The target is L-rhamnose mutarotase from Clostridia, and the binder is an antibody Fv with a heavy and a light chain, each numbered sequentially from its own first residue.

Target sequence: MERVAFRLKLRPGKKEEYKKMHDEIWPEMLAVLAEAKISNYTIWCSGDDLFGYYEVPDRNHSNRVLASSPVIARWNEVMANIYYPDIDPETGTVREMELMFKYNLTE

Starting binder: VH: QVQLVESGGGVVKPGGSLRVSCVVSGFKVDDFGMHWVRQAPGKGLEWVSSIDQFDDETNYAESVKGRFTISRDNAKNSLYLQMNSLRAEDTAVYYCARDGDAIFWPDILLPWGQGTLVTVSS VL: QAVVTQPPSVSGAPGQRVIISCTGSGSNIGGGNRVHWYQQLPGTAPKLLIYGNDNRLSGVPDRFSGSKSGTSASLAITGLQAEDEADYYCQSLDINGSLVFGGGTKLTVL

The two are predicted to dock like this:
Amino acid sequence: MERVAFRLKLRPGKKEEYKKMHDEIWPEMLAVLAEAKISNYTIWCSGDDLFGYYEVPDRNHSNRVLASSPVIARWNEVMANIYYPDIDPETGTVREMELMFKYNLTE
Amino acid sequence: QVQLVESGGGVVKPGGSLRVSCVVSGFKVDDFGMHWVRQAPGKGLEWVSSIDQFDDETNYAESVKGRFTISRDNAKNSLYLQMNSLRAEDTAVYYCARDGDAIFWPDILLPWGQGTLVTVSS
Amino acid sequence: QAVVTQPPSVSGAPGQRVIISCTGSGSNIGGGNRVHWYQQLPGTAPKLLIYGNDNRLSGVPDRFSGSKSGTSASLAITGLQAEDEADYYCQSLDINGSLVFGGGTKLTVL
């Protein structure tokens, strides 16, 4: 099981819209997450900072499903006015976070 | 720190072959899509080729299809462009560049190498 | 095959504002693909400036801004400085999975 943690940024004043979009998430988005075999996906917010965490058996499979999905592309277009990835200029990527501790409480 | 360093450029006759290389540090070459982009002297940027991080699926500009081959060697953390049947219009600085995050913002190029010059001249 | 076009040159005096346009088609910019902007200083490799239509890369001055509408995108630069003199390229994804660059715009600061 691979574990992915990442950081994003809310655009100013968009927290409630972000929450609403996820509370009312498109059924086809849930289908894409299932196809990608994503589990235990949580997103947390502090101020304008967003923190995401999820688990996948095979990160290459999940990345391919997500990268090639027209549903994800439409979702990202809608969400562009709500949040942004805050690309790290030194790495050129979304700001992934390093795993510092794990306790095996779930299967 | 993230670095891309091209090498292998030089002067070659029309119809000849040349392989340019890009040594990558600060990340694994198979964790991201990788691209070659060229720039003829005094001209604009032209995308040449890409290889993805998943199944090594390749894509080529029409101007180079059948003549150029992109590949990588994960053990050497290197990207290659084999250029065959070279023509005068292939004269350019060849840059390697890394694709962005495949999920959030694919198809951005960051970072770039400093380029290697290929001159096709008789 | 669709071409992405930019004006070959623009100019402005220090402190002024310029706009560099980027016009594509339904197979690239108009197909929902995002537009990215690169700055290339003389003798150097291009560097990413704006990504995803309007996001400044961290460390890029806020006098640079991007926008997209329909099949076109724009890079606006305000408060022009001599160091802004460079070539600017827009880039998008083509419907066939290749990348497409605009022809480039040379900015001269007078």

Structures and outcomes alike are computed here, the outcomes from how favorably a model rates the interface; nothing is measured.

Round one makes three substitutions in heavy CDR-H3: D101E, I103A and L110S. D101 lies against the target's V94, with the like charge of E96 close by. I103 sits on N63 and L66, its backbone hydrogen-bonded to N76, and L110 rests on G92. After D101E, I103A and L110S, the predicted affinity for the target is far lower, so the starting design remains the running best. The model gives no pose worth trusting, so the new contacts can't be read. A likely factor is lost greasy surface, since alanine is smaller than isoleucine and serine is polar, but the three changes can't be separated.

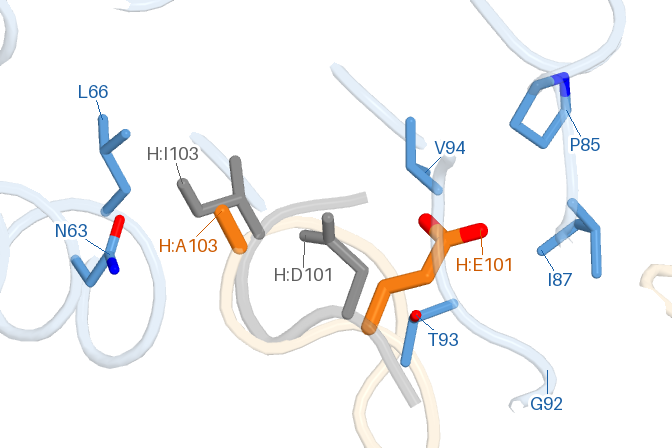
Heavy I103A and D101E near target residues N63, L66, G92 and V94, with the old side chains gray, the new ones orange and the target blue. Dashes in these pictures mark polar contacts in a single prediction; the text counts only contacts that most of the models share.

Round two pairs heavy D55Y, in CDR-H2, with light Y51F and S58I. Heavy D55 forms a salt bridge with the target's R64. Light Y51, a framework residue, covers P85 and I87 and hydrogen-bonds to the backbone of I87, while light S58 in CDR-L2 touches P89. Standing against the running best, this set is predicted to underperform it, and none of it is kept. The pose is again too uncertain to read. Tyrosine cannot replace aspartate's charge opposite R64, and phenylalanine lacks the hydroxyl of tyrosine; either loss may contribute.

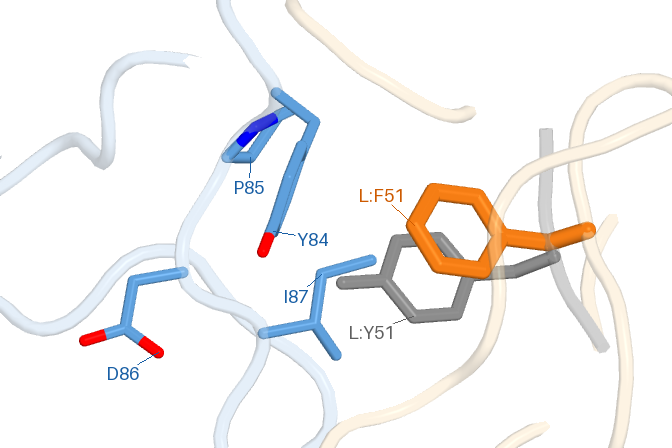
Light Y51F beside target residues Y84, P85, D86 and I87.

Round three turns to light G31P in CDR-L1 and light L99V in CDR-L3. Neither old residue has a steady contact with the target. With G31P and L99V, predicted binding improves over the running best, and both are carried forward. P31 now comes just within reach of E77, and V99 still touches nothing. Around them, the backbone of light G32 gains a hydrogen bond to E77 and light N55 settles on Y84, while heavy D55 loses its salt bridge with R64. Proline's rigidity may steady the loop, though L99V came with it and the contacts don't settle the matter.

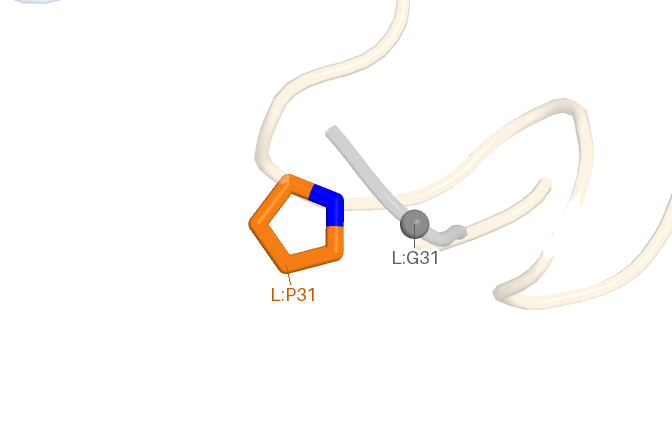
Light G31P in CDR-L1, with the old binder laid onto the new pose and no target residue close enough to be drawn.

Round four enlarges two leucines: heavy L110F and light L57Y. Heavy L110 sits on the target's G92; light L57, in CDR-L2, covers I87 and P89. After L110F and L57Y, the predicted affinity for the target is lower, and the running best stands. F110 reaches both I87 and G92, but Y57 keeps only a faint touch on P89, and light Y51 loses its hydrogen bonds to the backbones of D86 and I87. The extra bulk probably disturbs this neighborhood, though which aromatic does so is unclear.

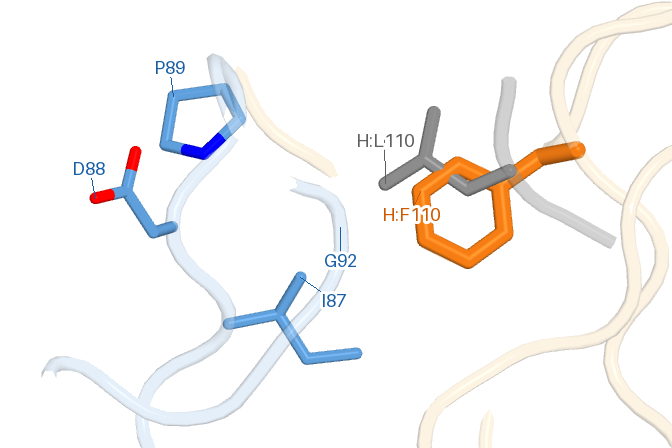
Heavy L110F near target residues I87, D88, P89 and G92.

Round five tries heavy L110M with light Y51F. L110 still rests on G92, and Y51 covers P85 and I87 while hydrogen-bonding to the backbones of D86 and I87. Set against the running best, L110M with Y51F is predicted to fall far short, and neither is kept. No reliable pose emerges. Phenylalanine keeps the ring but cannot make the hydroxyl's hydrogen bonds, a plausible part of the loss; the share due to methionine is unknown.

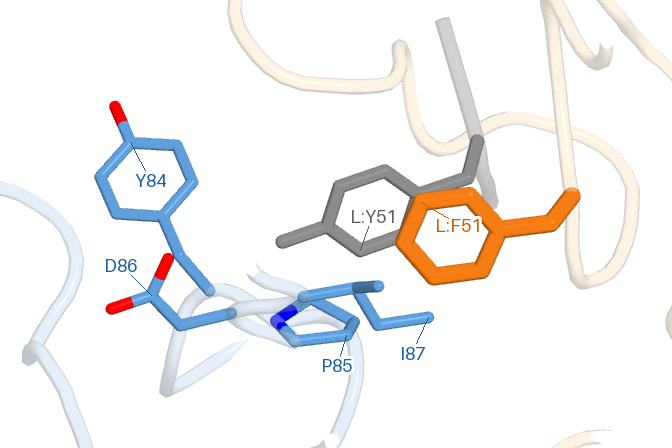
Light Y51F beside target residues Y84, P85, D86 and I87.

Round six changes two CDR-H3 residues, heavy A102I and W105Y. A102 only grazes the target's A67, while W105 covers P85 and I87. With A102I and W105Y, predicted binding improves over the running best, and both are carried forward. I102 now lies on N63, and Y105 holds the same two residues as the tryptophan did. Heavy D101 gains contact with V94 and a hydrogen bond to its backbone, although heavy I103 leaves N63 and light G32 loses its bond to E77. The larger greasy side chain at 102 may help, but the pair was never split.

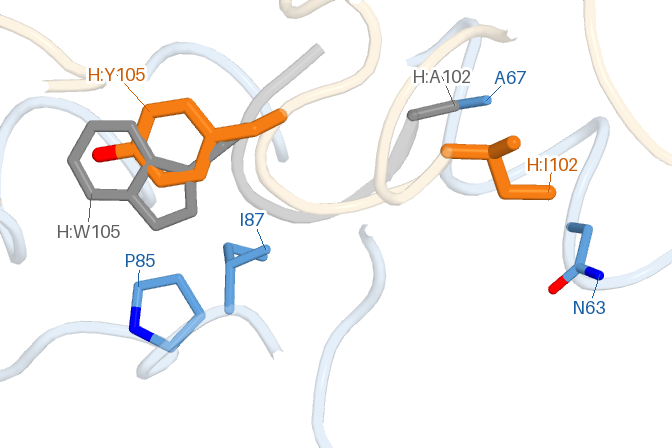
Heavy W105Y and A102I with target residues N63, A67, P85 and I87.

Round seven combines heavy F32Y in CDR-H1, heavy I103P and light Y51L. F32 lies on the target's T93. I103 sits on L66, its backbone bonded to N76, and Y51 covers I87 and hydrogen-bonds to its backbone. After F32Y, I103P and Y51L, the predicted affinity for the target is far lower, and the running best is unchanged. The new contacts can't be read with confidence. Proline restricts the backbone and leucine has no hydroxyl, so both may cost contacts, but the set doesn't say which matters more.

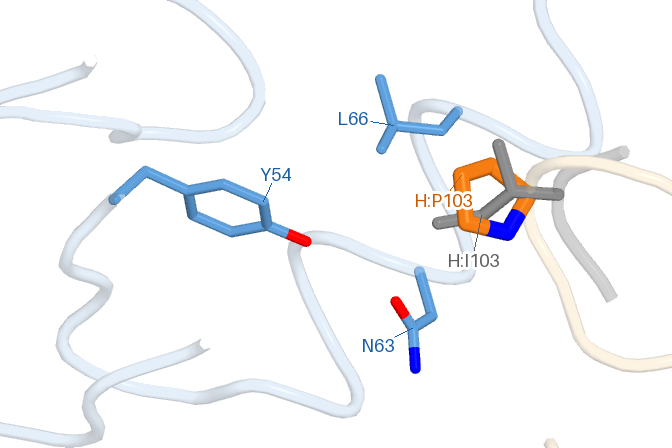
Heavy I103P near target residues Y54, N63 and L66.

Round eight replaces heavy F54 in CDR-H2 with threonine and heavy I103 with phenylalanine: F54T and I103F. F54 covers the target's N63, R64 and A67, and its backbone hydrogen-bonds to R64; I103 sits on L66 with its backbone bonded to N76. Against the running best, F54T with I103F is predicted to underperform it by a wide margin, and both are dropped. T54 touches only R64. F103 reaches L66 and I72 but loses the bond to N76, and heavy Y105 leaves I87. The smaller side chain at 54 plausibly gives up too much surface, though I103F may share the blame.

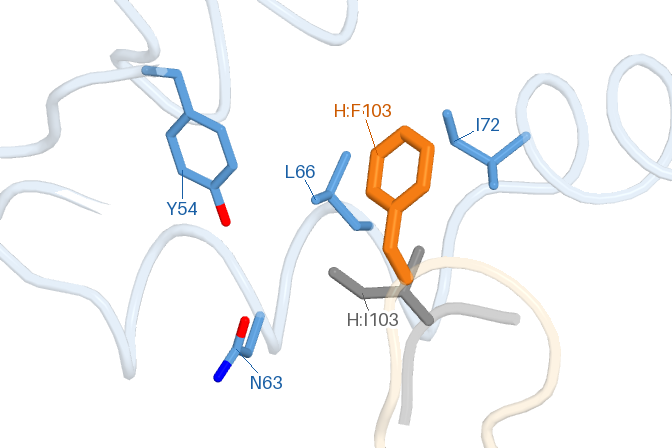
Heavy I103F near target residues Y54, N63, L66 and I72.

Round nine takes three heavy substitutions: E57I in CDR-H2, and D99Q and I108L in CDR-H3. E57 and D99 have no steady contact with the target, and I108 only skims I87 and G92. With E57I, D99Q and I108L, predicted binding improves over the running best, and all three are carried forward. I57 and Q99 still touch nothing, and L108 only skims I87. Heavy Y105 gains V94 and a hydrogen bond to the backbone of P85, and heavy R98 gains one to the backbone of G92, while D101 gives up several bonds and contacts. These mixed shifts don't explain the gain.

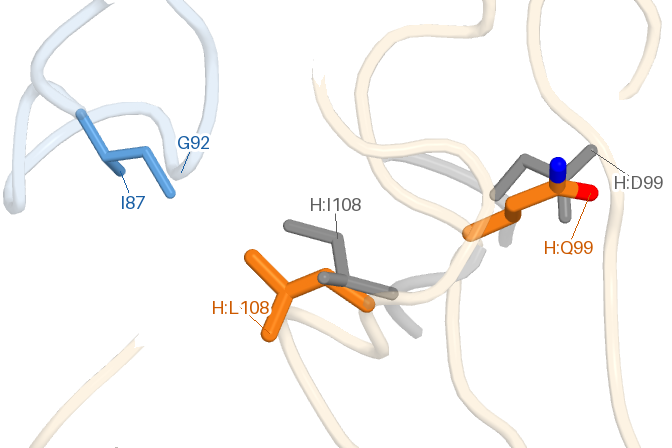
Heavy I108L and D99Q near target residues I87 and G92.

Round ten tests heavy D101F and L110N with light Y51R. D101 touches the target's V94, L110 covers I87 and G92, and Y51 holds I87 by contact and by a hydrogen bond to its backbone. After D101F, L110N and Y51R, the predicted affinity for the target is far lower, and the running best stays. The pose is not dependable. Asparagine puts a polar group where leucine was greasy, and arginine swaps an aromatic ring for a charge; either could hurt.

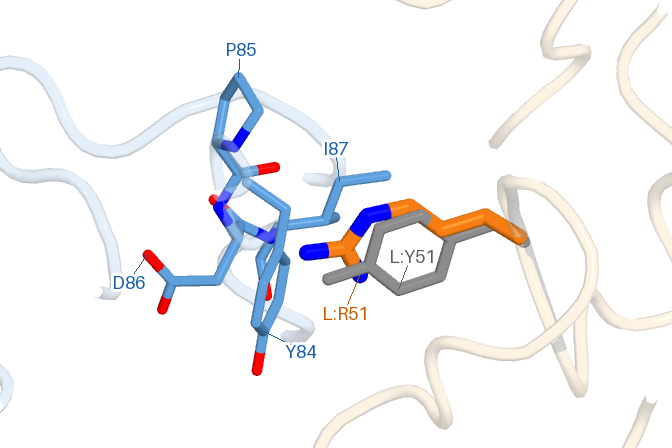
Light Y51R beside target residues Y84, P85, D86 and I87, laid onto the earlier design's pose.

Round eleven pairs heavy Y105L with light N55F. Y105 covers the target's P85, I87 and V94 and hydrogen-bonds to the backbone of P85; N55, in CDR-L2, hydrogen-bonds to R11 and rests on Y84. Measured against the running best, Y105L with N55F is predicted to underperform it, and neither is kept. L105 retains P85 and I87 but not V94, and F55 lies on R11 and Y84. Neither new side chain can form the hydrogen bond of the old one, which probably outweighs new contacts made by heavy F54 and F104.

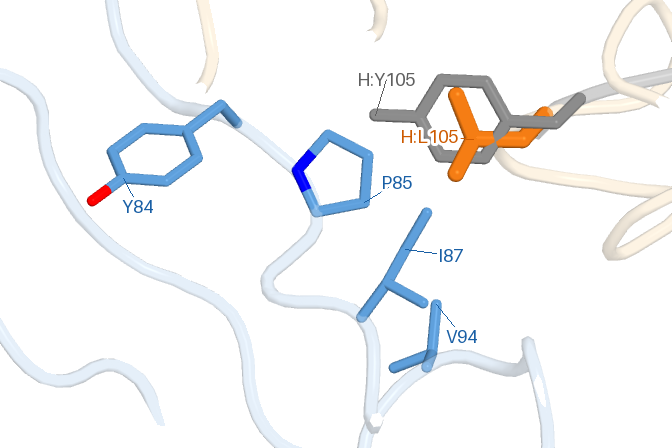
Heavy Y105L with target residues Y84, P85, I87 and V94.

Round twelve stays in light CDR-L2 with D54E, N55K and S58D. D54 forms a salt bridge with the target's R11, N55 hydrogen-bonds to R11 and touches Y84, and S58 rests on P89. With D54E, N55K and S58D, predicted binding deteriorates versus the running best, which is kept. E54 preserves the salt bridge. K55 bonds to Y84 instead of R11, and D58 gains a salt bridge with R95 but sits near the like charge of D86. Lysine close to positive R11 and aspartate close to D86 are both plausible costs.

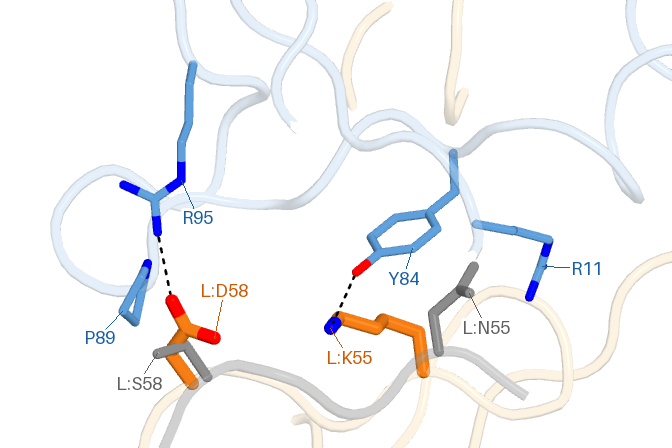
Light S58D and N55K near target residues R11, Y84, P89 and R95.

Round thirteen combines heavy F104T, in CDR-H3, with light Y51V. F104 covers the target's P85 and V94; Y51 keeps its contact with I87 and its hydrogen bond to that backbone. After F104T and Y51V, the predicted affinity for the target is far lower, and the substitutions are dropped. No pose is firm enough to interpret. Both swaps replace an aromatic ring with something smaller, so lost surface is a fair inference.

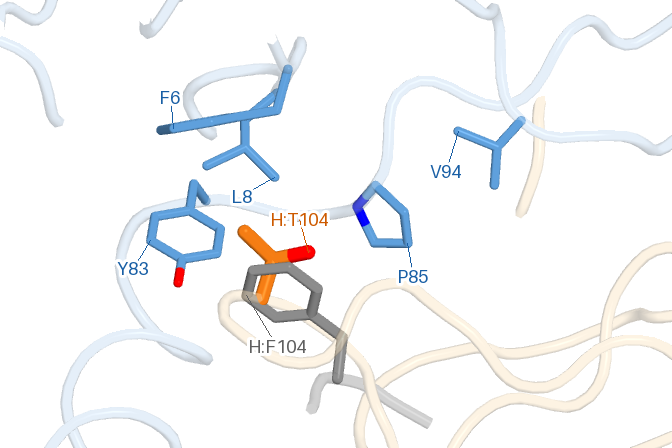
Heavy F104T near target residues F6, L8, Y83, P85 and V94.

Round fourteen pairs heavy Y105R with light Y51F. Y105 covers the target's P85, I87 and V94 and hydrogen-bonds to the backbone of P85, while Y51 holds I87 as before. Compared with the running best, Y105R with Y51F is predicted to underperform it by far, and it stands unchanged. The contacts can't be read reliably. Arginine brings charge to a largely greasy patch, and phenylalanine drops the hydroxyl; both may count.

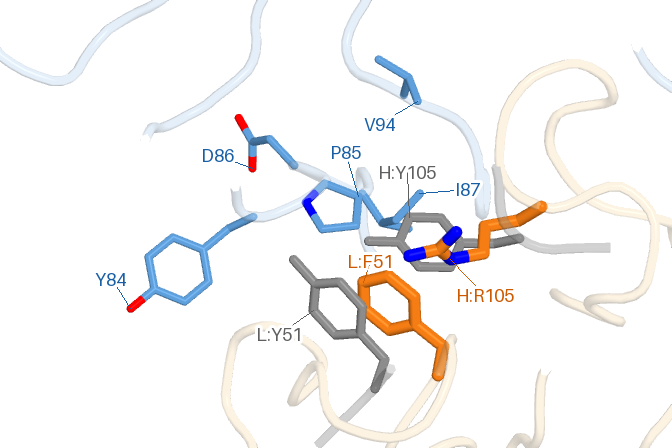
Heavy Y105R and light Y51F around target residues Y84, P85, D86, I87 and V94.

Round fifteen makes heavy I103T and Y105F with light Y51M. I103 sits on the target's L66, Y105 has the contacts just described, and Y51 both touches I87 and bonds to its backbone. With I103T, Y105F and Y51M, predicted binding deteriorates sharply versus the running best, and none is kept. The pose shifts: T103 has only weak contacts, F105 keeps P85 and I87, and M51 covers the same pair. Light D54 loses its salt bridge with R11. Neither F105 nor M51 can replace tyrosine's hydroxyl, a likely shared weakness.

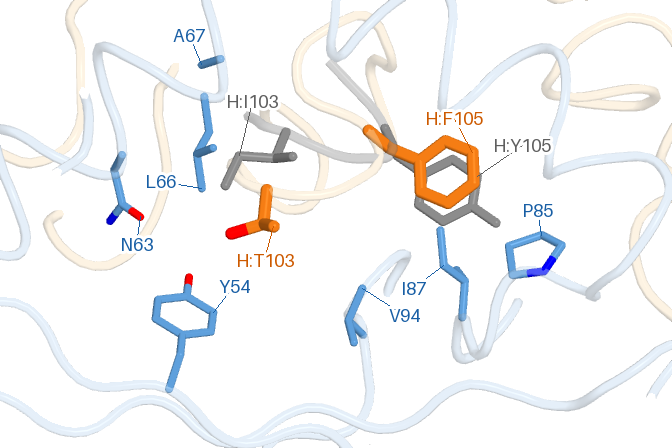
Heavy Y105F and I103T among target residues N63, L66, P85, I87 and V94.

Round sixteen combines heavy D107G, in CDR-H3, with light R34Y in CDR-L1 and light D54N. D107 and R34 have no steady contact with the target; D54 forms the salt bridge with R11. After D107G, R34Y and D54N, the predicted affinity for the target is higher, and all three are carried forward. G107 still touches nothing, Y34 brushes N76 and E77, and N54 only grazes R11. Heavy F54 and I103 both gain A67, while D101 leaves V94 but bonds backbone to backbone with G92. The added contact with A67 may help, but no single substitution can be credited.

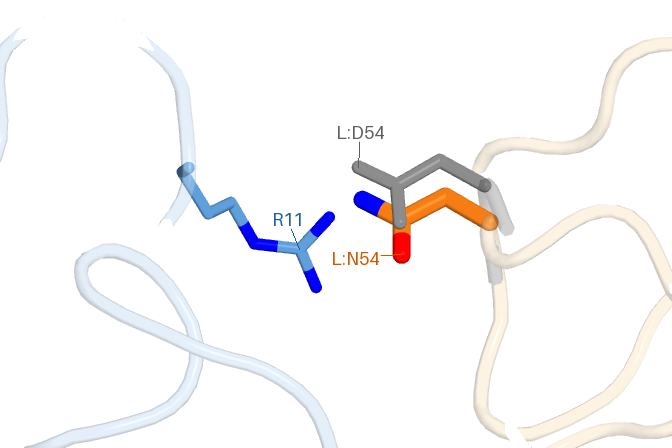
Light D54N beside target residue R11.

Round seventeen tries heavy R98N and Y105L, both in CDR-H3. R98 hydrogen-bonds to the backbone of the target's T91, and Y105 covers P85 and I87. Next to the running best, R98N with Y105L is predicted to underperform it by a wide margin, so neither is kept. N98 still bonds to T91, but L105 keeps only P85, and heavy F54 loses A67. The smaller, non-aromatic side chain at 105 is a plausible cause, though R98N is not cleared.

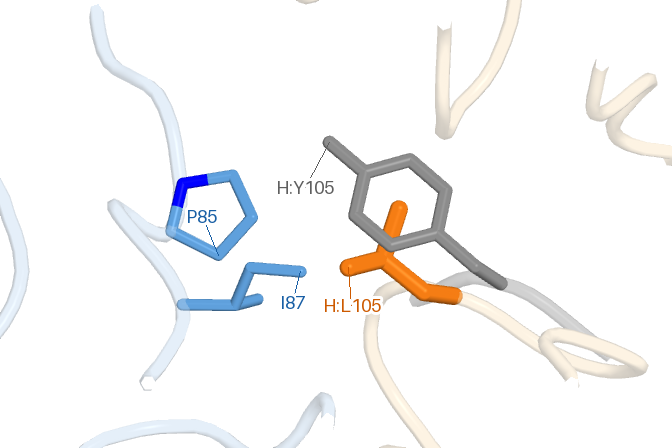
Heavy Y105L with target residues P85 and I87.

The overall best is therefore the design from round sixteen, predicted to bind far better than the start. It carries heavy E57I, D99Q, A102I, W105Y, D107G and I108L, and light G31P, R34Y, D54N and L99V.

Final binder: VH: QVQLVESGGGVVKPGGSLRVSCVVSGFKVDDFGMHWVRQAPGKGLEWVSSIDQFDDITNYAESVKGRFTISRDNAKNSLYLQMNSLRAEDTAVYYCARQGDIIFYPGLLLPWGQGTLVTVSS VL: QAVVTQPPSVSGAPGQRVIISCTGSGSNIGPGNYVHWYQQLPGTAPKLLIYGNNNRLSGVPDRFSGSKSGTSASLAITGLQAEDEADYYCQSLDINGSVVFGGGTKLTVL

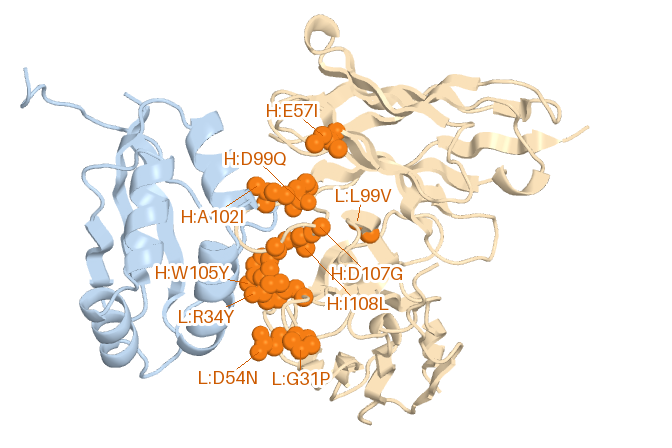
The whole final complex, target pale blue and binder pale orange, with the side chains that differ from the start as orange spheres.

What the predictions favor is a mostly greasy interface with a few well-placed polar groups. Against the target's P85 and I87, they favor an aromatic at heavy 105, with tyrosine in the best design; leucine, arginine and phenylalanine there all appear in losing sets. Light Y51 is best left alone: phenylalanine, leucine, arginine, valine and methionine all came with losses, and none combines tyrosine's ring with its hydroxyl.

Near L66 and A67, keep isoleucine at heavy 103, since alanine, proline, phenylalanine and threonine all sit in sets predicted far worse. Keep the large aromatics at heavy 54 and 104, where only threonine was tried, and leucine at heavy 110, by G92. An acid at heavy 55 suits R64. In light CDR-L2, asparagine at 55, leucine at 57 and serine at 58 are the safer choices; position 54 is looser, as asparagine is tolerated there despite the weakened hold on R11.

Avoid placing charge on the P85 and I87 patch, trimming the greasy residues, or trading tyrosine's hydroxyl for bulk alone. Most of these lessons come from substitutions made together, so they are leanings, and testing the changes singly would show which ones hold.